Designing an antibody Fv against an Lrp/AsnC ligand binding domain-containing protein

The target is an Lrp/AsnC ligand binding domain-containing protein from Dactylosporangium darangshiense.

Target sequence: MTSSPATWAGDVQAVVLVRTVDPGAARLQRLLRRVPGVSAAWYLAGDADLLLLVSCQGLPELRRLITRLRIEGGATATTTHLVLRRLDAGADQAS

Starting Fv, with heavy (H:) and light (L:) chains each numbered sequentially and target residues left unprefixed: VH: QVQLVQSGAEVKKPGASVKVSCKASGYDDDVSYYHWVRQAPGQRPEWMGWIDLKDGFTKYSQKFQDRVNLTRDTSASTVFMELINLRFEDTAIYYCIRQDDDLPWGQGTLVTVSS VL: EIVLTQSPLSLPVTLGQPASISCRSSQDLSIFEQIGSLNWFQQRPGQSPRRLIYKISERDSGVPDRFSGSGSGTDFTLRISRVEAEDIGVYYCMQQLNSRFTFGQGTRLEIK

In silico complex, binder last:
Amino acid sequence: MTSSPATWAGDVQAVVLVRTVDPGAARLQRLLRRVPGVSAAWYLAGDADLLLLVSCQGLPELRRLITRLRIEGGATATTTHLVLRRLDAGADQAS
Amino acid sequence: QVQLVQSGAEVKKPGASVKVSCKASGYDDDVSYYHWVRQAPGQRPEWMGWIDLKDGFTKYSQKFQDRVNLTRDTSASTVFMELINLRFEDTAIYYCIRQDDDLPWGQGTLVTVSS
Amino acid sequence: EIVLTQSPLSLPVTLGQPASISCRSSQDLSIFEQIGSLNWFQQRPGQSPRRLIYKISERDSGVPDRFSGSGSGTDFTLRISRVEAEDIGVYYCMQQLNSRFTFGQGTRLEIK
């Protein structure tokens, strides 16, 4: 029953919606190549300008990434949704 | 032009610890994440973790989390990897890697664990 | 946890002939092609790994055009159009999703 101090063993996955006034999201694009944890990014139409998929070691890493998006990446607003689980729409579900 | 310069080769006994340094030739506030991997003879590279040079925040491989400690000296643009309770299987070349577009690697540090 | 599986693990080849190395991911990488996509590294004897290909098909600076990468989803290929003596070494696929690096087992390229 003795264990190491608890560490976050699994990734925390999140969807991060980003607004920016930065043309072409240029600062954000540079930042995304220089930080770990961002898996994908898309431009959006609507209230948010970008959607990011993020996989971090825990909430502190996620919070730090959000802070860098705002301070260095030109994000004027962020909305973060933690992913509880991935839905798998594989072929065997269709039957 | 960024170069990553690592400390020299080390010979250690089982049960000891080793601390490898990696110095970047120039500090860039935008590029602060450093990875560590190791490569045992004849084996694939194996990721150990990363550290943010700005504030020392770390993420570790589950395999190494109980034995590896990543630290930094921001003023010296240097990151450190310490591995404790060394075993013969820890004999490997240890590399630092900077998270950037070109993903530069340090020259490697051979750590040999022998009696 | 993503596992990368390479084949073949040993690839004897005749100088001047093409070579192909496969990498299969345990997880579909299609939505990750932008950032956490598949890379290829070359490791010559006695040297550190050198990145050849990033983002599945983009050659790194200074990499000869005889090297090319392709693939999608779970299946990726490194191709050398004409093998030269300097190409001897071990080739690894690698991905950097989930804040970490994962390498394949490696394919040792040998001259027959």
């Amino acid at each position: 029953m003795t264990s190491s101090p608890a560490t976050w063993a699994g990734d925390v996955q999140a969807v991060v919606l980003v607004r920016t006034v930065d043309p072409g999201a240029a600062r954000l694009q540079r930042l995304l190549r220089r930080v770990p944890g961002v898996s994908a990014a898309w431009y959006l139409a609507g209230d948010a300008d970008l959607l990011l998929l993020v996989s971090c070691q825990g909430l502190p890493e996620l919070r730090r990434l959000i802070t860098r998006l705002r301070i260095e990446g030109g994000a004027t607003a962020t909305t973060t949704h933690l992913v509880l689980r991935r839905l798998d729409a594989g072929a065997d579900q269709a039957s | 032009q960024v170069q990553l310069v690592q400390s020299g080769a080390e010979v250690k006994k089982p049960g000891a610890s080793v601390k490898v340094s990696c110095k970047a030739s120039g500090y860039d506030d935008d590029v602060s994440y450093y990875h560590w991997v190791r490569q045992a003879p004849g084996q694939r590279p194996e990721w150990m973790g990363w550290i943010d040079l700005k504030d020392g925040f770390t993420k570790y491989s589950q395999k190494f989390q109980d034995r590896v400690n990543l630290t930094r000296d921001t003023s010296a643009s240097t990151v450190f990897m310490e591995l404790i309770n060394l075993r013969f299987e820890d004999t490997a070349i240890y590399y630092c890697i900077r998270q950037d577009d070109d993903l530069p690697w340090g020259q490697g540090t051979l750590v040999t664990v022998s009696s | 946890e993503i596992v990368l599986t390479q084949s073949p693990l040993s690839l004897p080849v005749t100088l001047g002939q093409p070579a192909s190395i496969s990498c299969r991911s345990s997880q579909d990488l299609s939505i990750f092609e932008q950032i956490g996509s598949l890379n290829w590294f070359q490791q010559r004897p006695g040297q550190s790994p050198r990145r050849l290909i990033y983002k599945i098909s983009e050659r790194d600076s200074g990499v000869p055009d005889r090297f090319s990468g392709s693939g999608s989803g779970t299946d990726f290929t490194l191709r050398i159009s004409r093998v030269e003596a300097e190409d001897i070494g071990v080739y690894y696929c690698m991905q950097q999703l989930n804040s970490r690096f994962t390498f394949g087992q490696g394919t040792r390229l040998e001259i027959k």

All structures and binding outcomes here are computed predictions rather than measurements.

Trial 1. The substitutions are H:Val31 to Ile, H:Tyr33 to Leu, H:Thr58 to Leu and H:Asp101 to Arg. Predicted affinity falls sharply from the starting baseline. No reliable pose emerges, so only the old contacts offer clues. In CDR-H1, H:Val31 rests on Arg34 and H:Tyr33 covers Val35, Pro36 and Arg68. In CDR-H3, H:Asp101 forms a salt bridge with Arg33, which an arginine would plausibly repel.

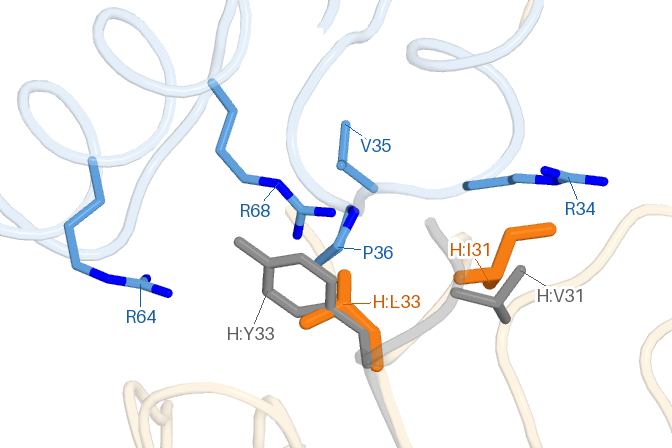
H:Tyr33 to Leu and H:Val31 to Ile, overlaid on the earlier pose near Arg34, Pro36 and Arg68, with old side chains gray, new ones orange and target residues blue. Throughout, dashed lines are the polar contacts of just the one model drawn; a bond that most other predictions lack is treated as absent in the text.

Trial 2. H:Val31 to Pro, H:Phe57 to Tyr, H:Lys59 to Tyr and L:Ser99 to Asn come out far behind in the prediction. Again the complex cannot be placed with confidence. All four original residues touch the target, including L:Ser99 in CDR-L3, which hydrogen-bonds to Glu61 and the backbone of Gly37 and Ser55. Proline may also distort CDR-H1, but no single cause can be identified.

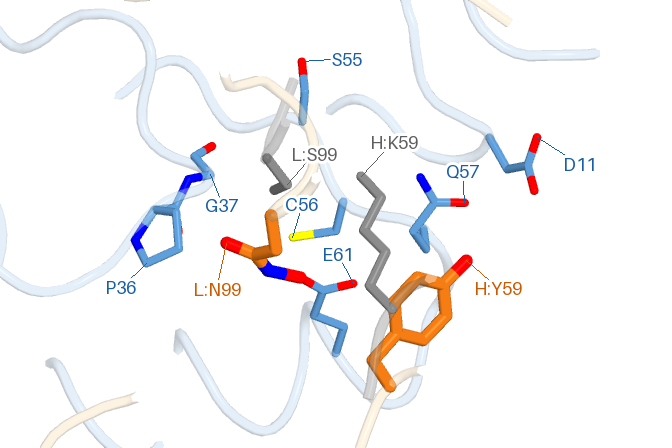
L:Ser99 to Asn and H:Lys59 to Tyr, with Gly37, Ser55, Gln57 and Glu61.

Trial 3. With L:Gln34 to Ala, L:Ile35 to Phe and L:Asn98 to Gln, predicted binding is essentially unchanged, and the baseline stays. In CDR-L1, alanine gives up a hydrogen bond to the Ala41 backbone, while phenylalanine packs against Leu32 instead of Val38, Ser39 and Ala40. L:Gln98 still bonds to Ser55, now through backbone. These light-chain contacts appear negotiable.

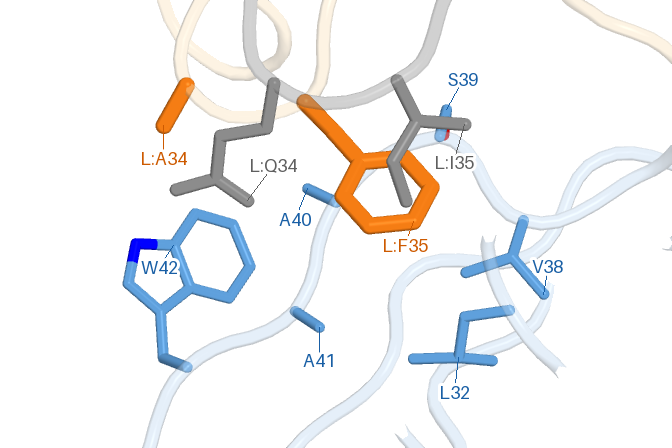
L:Ile35 to Phe and L:Gln34 to Ala, with Leu32 and Val38 through Trp42.

Trial 4. This variant carries H:Phe57 to Met, H:Thr58 to Met and H:Asp101 to Glu. Predicted affinity decreases. In CDR-H2, H:Met57 keeps the ring's contacts with Pro60 and Glu61 but misses Arg64, and nearby H:Asp52 loses its salt bridge to Arg68. H:Glu101 preserves the pairing with Arg33, and H:Met58 adds a backbone hydrogen bond to Gln57. The likelier cost is the looser hold on the helix bearing Arg64 and Arg68.

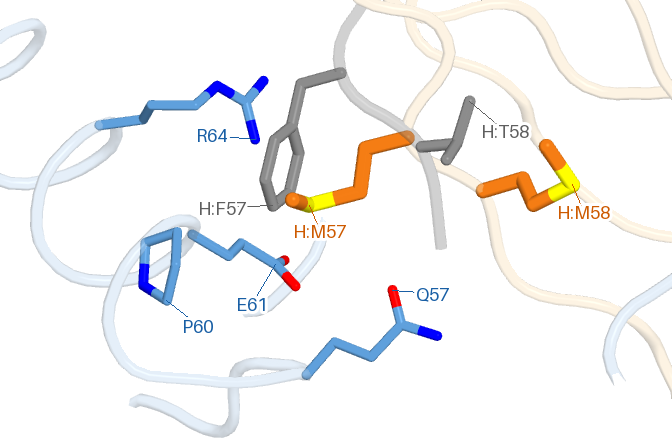
H:Phe57 to Met and H:Thr58 to Met, with Gln57, Pro60, Glu61 and Arg64.

Trial 5. Together, H:Ser32 to Thr, L:Asn98 to Gln and L:Ser99 to Thr are expected to hurt. H:Ser32 hydrogen-bonds to Arg68, whereas the branched threonine only grazes it. L:Gln98 lets go of Ser55, and L:Thr99 trades serine's hydrogen bonds for packing on Gly37 and Ser55. Even conservative substitutions can spoil hydrogen-bond geometry, which may explain the decline.

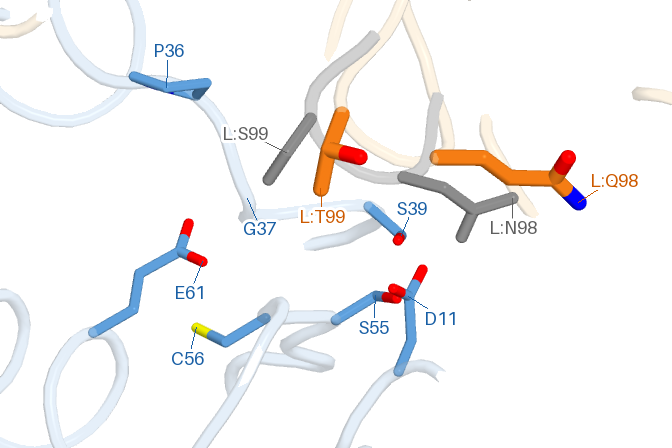
L:Ser99 to Thr and L:Asn98 to Gln, with Gly37, Ser55 and Glu61.

Trial 6. CDR-L1 takes L:Ile31 to Ser, L:Gln34 to Trp, L:Ile35 to Phe and L:Gly36 to Asn. Predicted affinity holds about level, so none is kept. Tryptophan replaces the Ala41 hydrogen bond with packing across Leu32 and Ser39 through Ala41, and asparagine bonds to the Val38 backbone. Meanwhile L:Ser31 leaves Leu53 and L:Phe35 only brushes Arg33. Gains and losses may cancel, or this loop may contribute little.

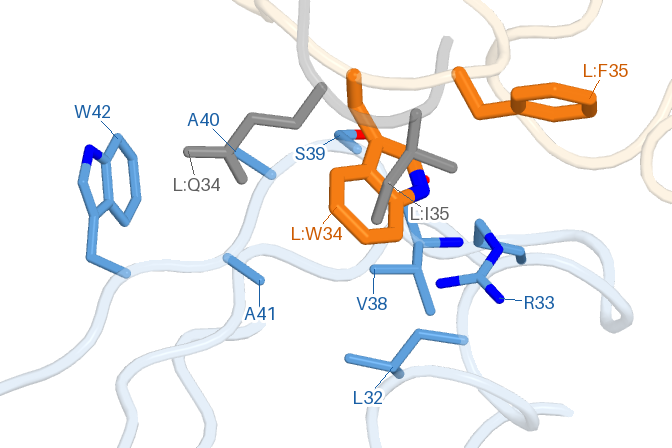
L:Gln34 to Trp and L:Ile35 to Phe, with Leu32, Arg33 and Ser39 through Ala41.

Trial 7. The substitutions are H:Phe57 to Tyr, L:Ile35 to Leu and L:Ser99 to Gly. Predicted affinity rises, and all three enter the baseline. Tyrosine retains the packing on Pro60, Glu61 and Arg64 and adds a hydrogen bond to Gln57, which the H:Thr58 backbone now also engages. L:Leu35 packs much as isoleucine does, and L:Gly99 sheds serine's hydrogen bonds. The Gln57 contacts are a plausible source of the gain, although the same tyrosine fares poorly with different companions in trial 2.

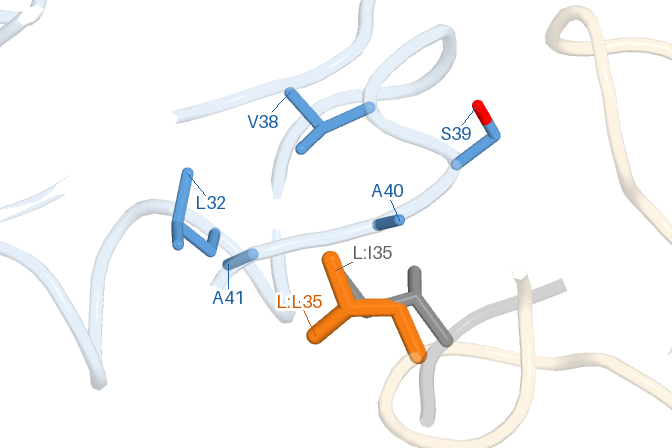
L:Ile35 to Leu, with Val38, Ser39 and Ala40.

Trial 8. With L:Ser37 to Gly, L:Leu97 to Phe and L:Phe101 to Trp, predicted binding is improved, and this becomes the baseline. Direct contacts do not explain it: L:37 in CDR-L1 and L:101 in CDR-L3 stay off the target, and L:Phe97 exchanges packing on Ser39 for a faint touch on Ser55. Elsewhere, H:Lys59 gains a salt bridge to Glu61 and H:Gln99 a hydrogen bond to the Val35 backbone, suggesting that the Fv settles differently.

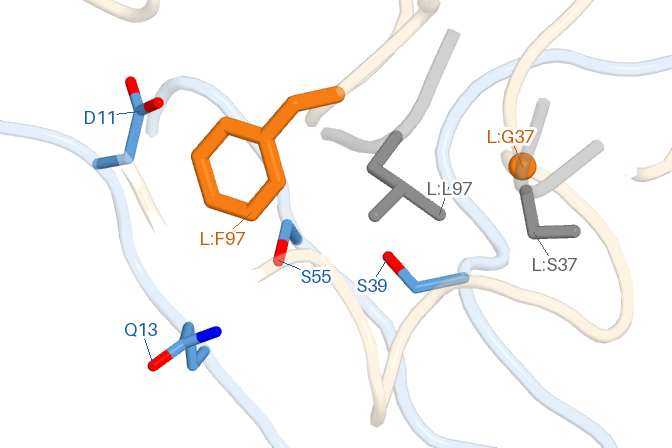
L:Leu97 to Phe and L:Ser37 to Gly, with Asp11, Gln13, Ser39 and Ser55.

Trial 9. H:Asp28 to Glu, L:Gly36 to Lys and L:Gly99 to Phe come out behind in the prediction. The first two barely reach the target. L:Phe99 packs on Arg34, Val35 and Pro36, where glycine makes only light contact with Pro36 and Gly37. However, H:Gln99 loses its Val35 hydrogen bond and H:Trp50 its packing on Glu61. The new ring may be crowding a surface that the heavy chain already uses.

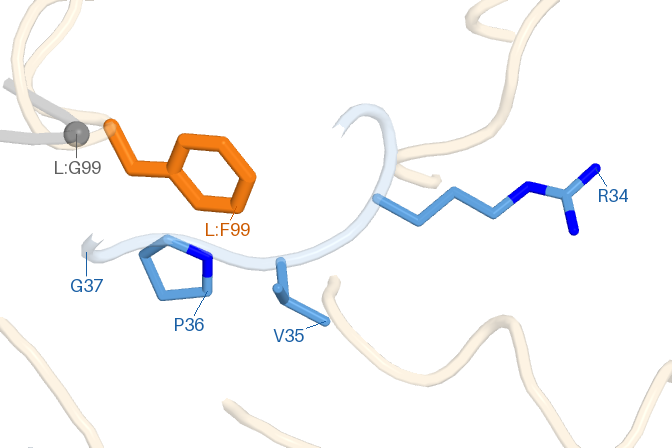
L:Gly99 to Phe, with Arg34, Val35, Pro36 and Gly37.

Trial 10. This variant combines H:Asp29 to Phe, H:Asp30 to Arg, H:Tyr57 to Ser and L:Phe32 to Trp. Predicted affinity decreases steeply. There is no trustworthy pose to inspect. In the baseline, H:Asp30 in CDR-H1 pairs with Arg30 and Arg34, so reversing its charge probably invites repulsion. Serine also removes the H:Tyr57 ring that lies against Glu61 and Arg64.

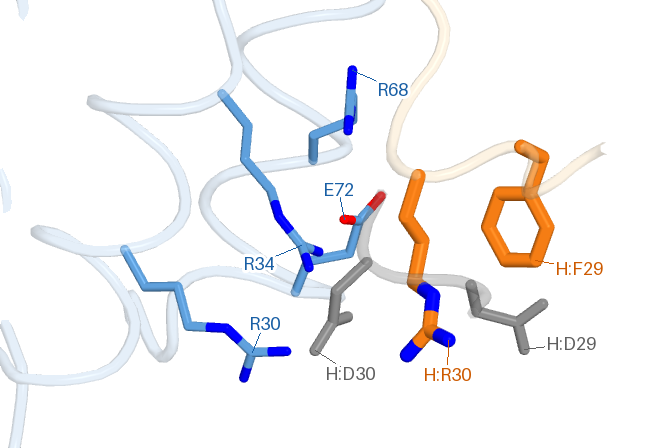
H:Asp30 to Arg and H:Asp29 to Phe, with Arg30, Arg34, Arg68 and Glu72.

Trial 11. Under H:Tyr57 to Trp, H:Asp101 to Asn and L:Phe32 to His, predicted binding is greatly reduced. Tryptophan packs on the helix, but Gln57 loses its hydrogen bonds to both H:57 and H:Thr58. H:Asn101 still touches Arg33 but, being neutral, forfeits the salt bridges to Arg33 and Arg34. A new hydrogen bond from L:His32 to Ser39 apparently cannot compensate.

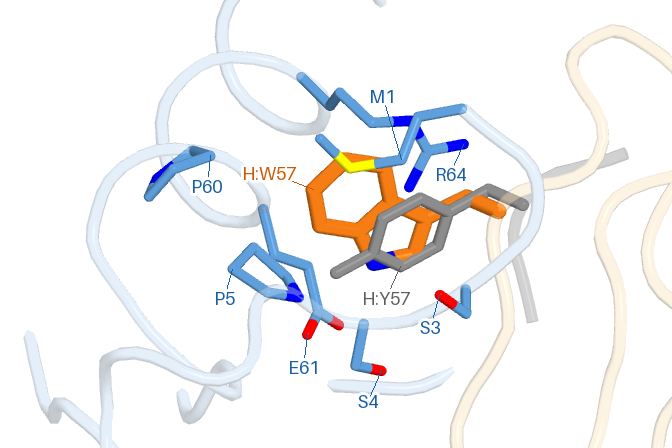
H:Tyr57 to Trp, with Pro60, Glu61, Arg64 and residues of the target's N-terminus.

Trial 12. The substitutions are H:Thr58 to Arg, L:Ile31 to Phe and L:Leu35 to Met. Predicted affinity falls. L:Phe31 keeps the contact with Leu53, and L:Met35 swaps packing on Ala41 for Leu32 while adding a backbone hydrogen bond with Ser39. The clearest loss is the H:58 backbone bond to Gln57. Arginine may shift CDR-H2, or add unwelcome positive charge near an arginine-rich surface.

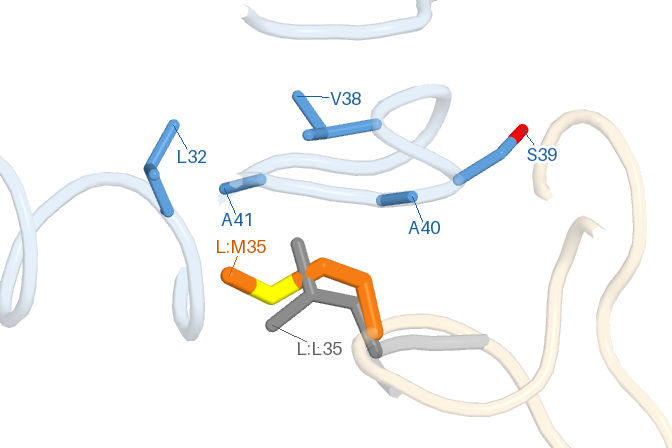
L:Leu35 to Met, with Leu32 and Val38 through Ala41.

Trial 13. With L:Phe32 to Val, L:Glu33 to Ala, L:Leu35 to Gly and L:Gln96 to Asn, predicted affinity increases, and all four join the baseline. None of the new residues holds a steady contact, so L:32 and L:35 give up their packing along Val38 through Ala41. CDR-L1 also releases Leu53 and Trp42. Instead, L:Phe97 gains a backbone hydrogen bond to Ser39 and H:Gln99 packs on Val35. A trimmer CDR-L1 may let the neighboring loops seat better.

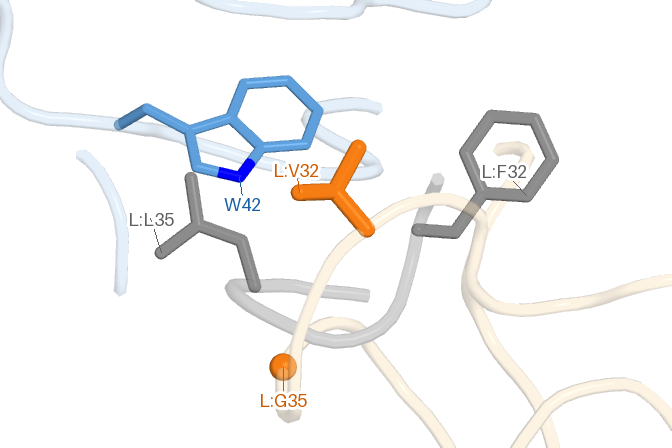
L:Leu35 to Gly and L:Phe32 to Val near Trp42, with the old binder overlaid on the new pose.

Trial 14. H:Asp55 to Glu, H:Tyr57 to Ser, L:Tyr54 to Asp and L:Arg100 to Gly are expected to hurt considerably. H:Glu55 keeps the Arg64 salt bridge, and the framework position L:54 stays clear of the target. Serine, however, reduces tyrosine's broad contact to a brush with Glu61, and glycine removes the CDR-L3 salt bridge to Asp11. Arg68 also loses its bonds to H:Ser32 and H:Asp52. These losses seem to outweigh a few new contacts elsewhere.

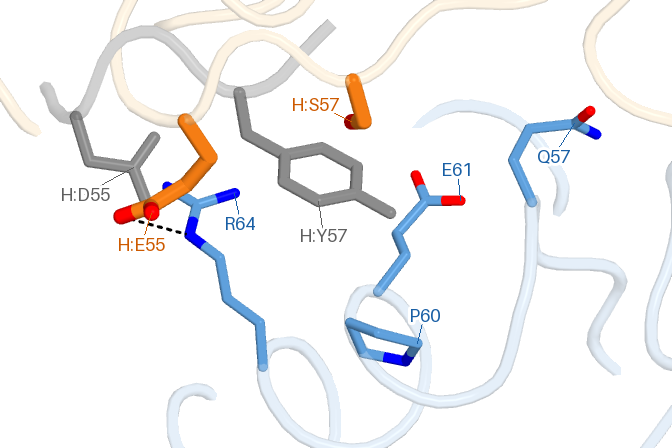
H:Tyr57 to Ser and H:Asp55 to Glu, with Gln57, Pro60, Glu61 and Arg64.

Trial 15. H:Asp28 to Val, H:Gln99 to Leu, L:Gly99 to Ser and L:Arg100 to Lys come out far behind in the prediction. Contacts change surprisingly little: lysine still pairs with Asp11, serine touches the target only lightly, and valine loses a marginal contact with Arg34. H:Leu99 in CDR-H3 packs on Arg34 through Pro36 as glutamine does, but cannot hydrogen-bond to the Val35 backbone. That may matter, though it hardly accounts for so large a drop.

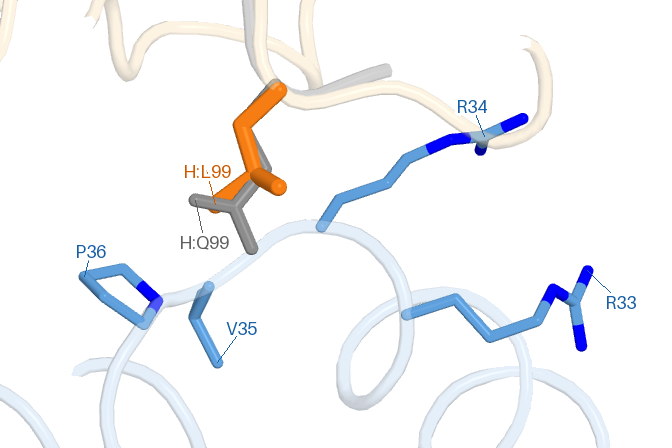
H:Gln99 to Leu, with Arg33, Arg34, Val35 and Pro36.

Trial 16. With H:Trp50 to Phe, H:Tyr57 to Phe and L:Ala33 to Ile, predicted affinity falls a long way. The smaller H:Phe50 keeps Pro36 but no longer reaches Glu61. H:Phe57 loses Pro60 and has no hydroxyl for Gln57, and the H:Thr58 bond to Gln57 disappears too. L:Ile33 packs on Ala40 and Trp42 and bonds to Ser39 through backbone, but these CDR-L1 gains apparently cannot offset the CDR-H2 losses.

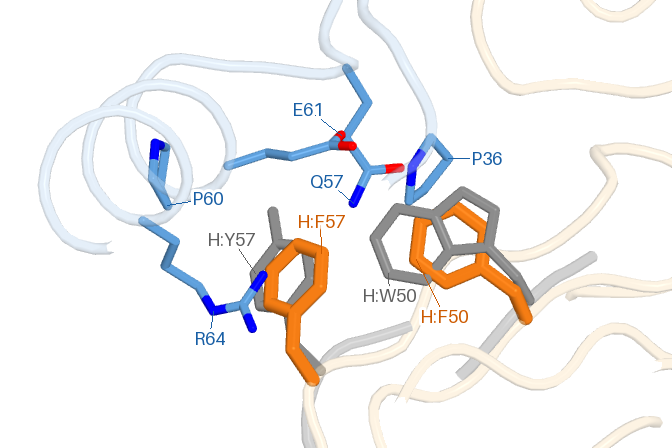
H:Tyr57 to Phe and H:Trp50 to Phe, with Pro36, Gln57, Pro60, Glu61 and Arg64.

The best design is that of trial 13, which also carries the surviving substitutions of trials 7 and 8. Its interface is confidently modelled, and its predicted binding is far better than that of the start.

Final sequence: VH: QVQLVQSGAEVKKPGASVKVSCKASGYDDDVSYYHWVRQAPGQRPEWMGWIDLKDGYTKYSQKFQDRVNLTRDTSASTVFMELINLRFEDTAIYYCIRQDDDLPWGQGTLVTVSS VL: EIVLTQSPLSLPVTLGQPASISCRSSQDLSIVAQGGGLNWFQQRPGQSPRRLIYKISERDSGVPDRFSGSGSGTDFTLRISRVEAEDIGVYYCMQNFNGRWTFGQGTRLEIK

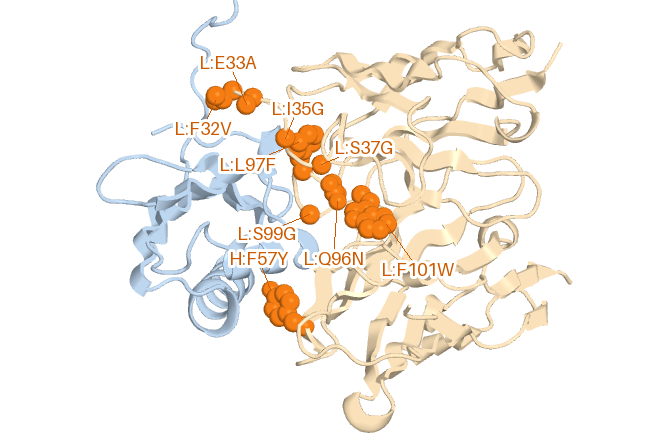
The final complex, with the target pale blue, the binder pale orange and side chains that differ from the start as orange spheres.

What this target wants must be inferred from grouped substitutions, since no trial isolates one. The predictions favor an acidic heavy chain facing the target's helical arginines: H:Asp100 at Arg34, H:Asp101 at Arg33 and Arg34, H:Asp52 at Arg64 and Arg68, and H:Asp55 at Arg64. Basic residues belong opposite its acids, with H:Lys54 at Glu72, H:Lys59 at Glu61 and L:Arg100 at Asp11.

The favored packing comes from aromatic rings: H:Tyr33 and H:Trp50 around Pro36, and H:Tyr57 along Pro60, Glu61 and Arg64. Tyrosine suits H:57 probably because it combines a flat ring with a hydroxyl for Gln57. Polar side chains complete the fit, with H:Ser32 bonding to Arg68 and H:Gln99 to the Val35 backbone, while the backbones of H:Thr58 and L:Phe97 engage Gln57 and Ser39.

On the light chain, the predictions favor a trimmed CDR-L1 and glycine at L:99. They argue against reversing the charge of H:Asp30, removing that of H:Asp101, shrinking the CDR-H2 aromatics, or adding light-chain contacts at the expense of the heavy chain's hydrogen bonds.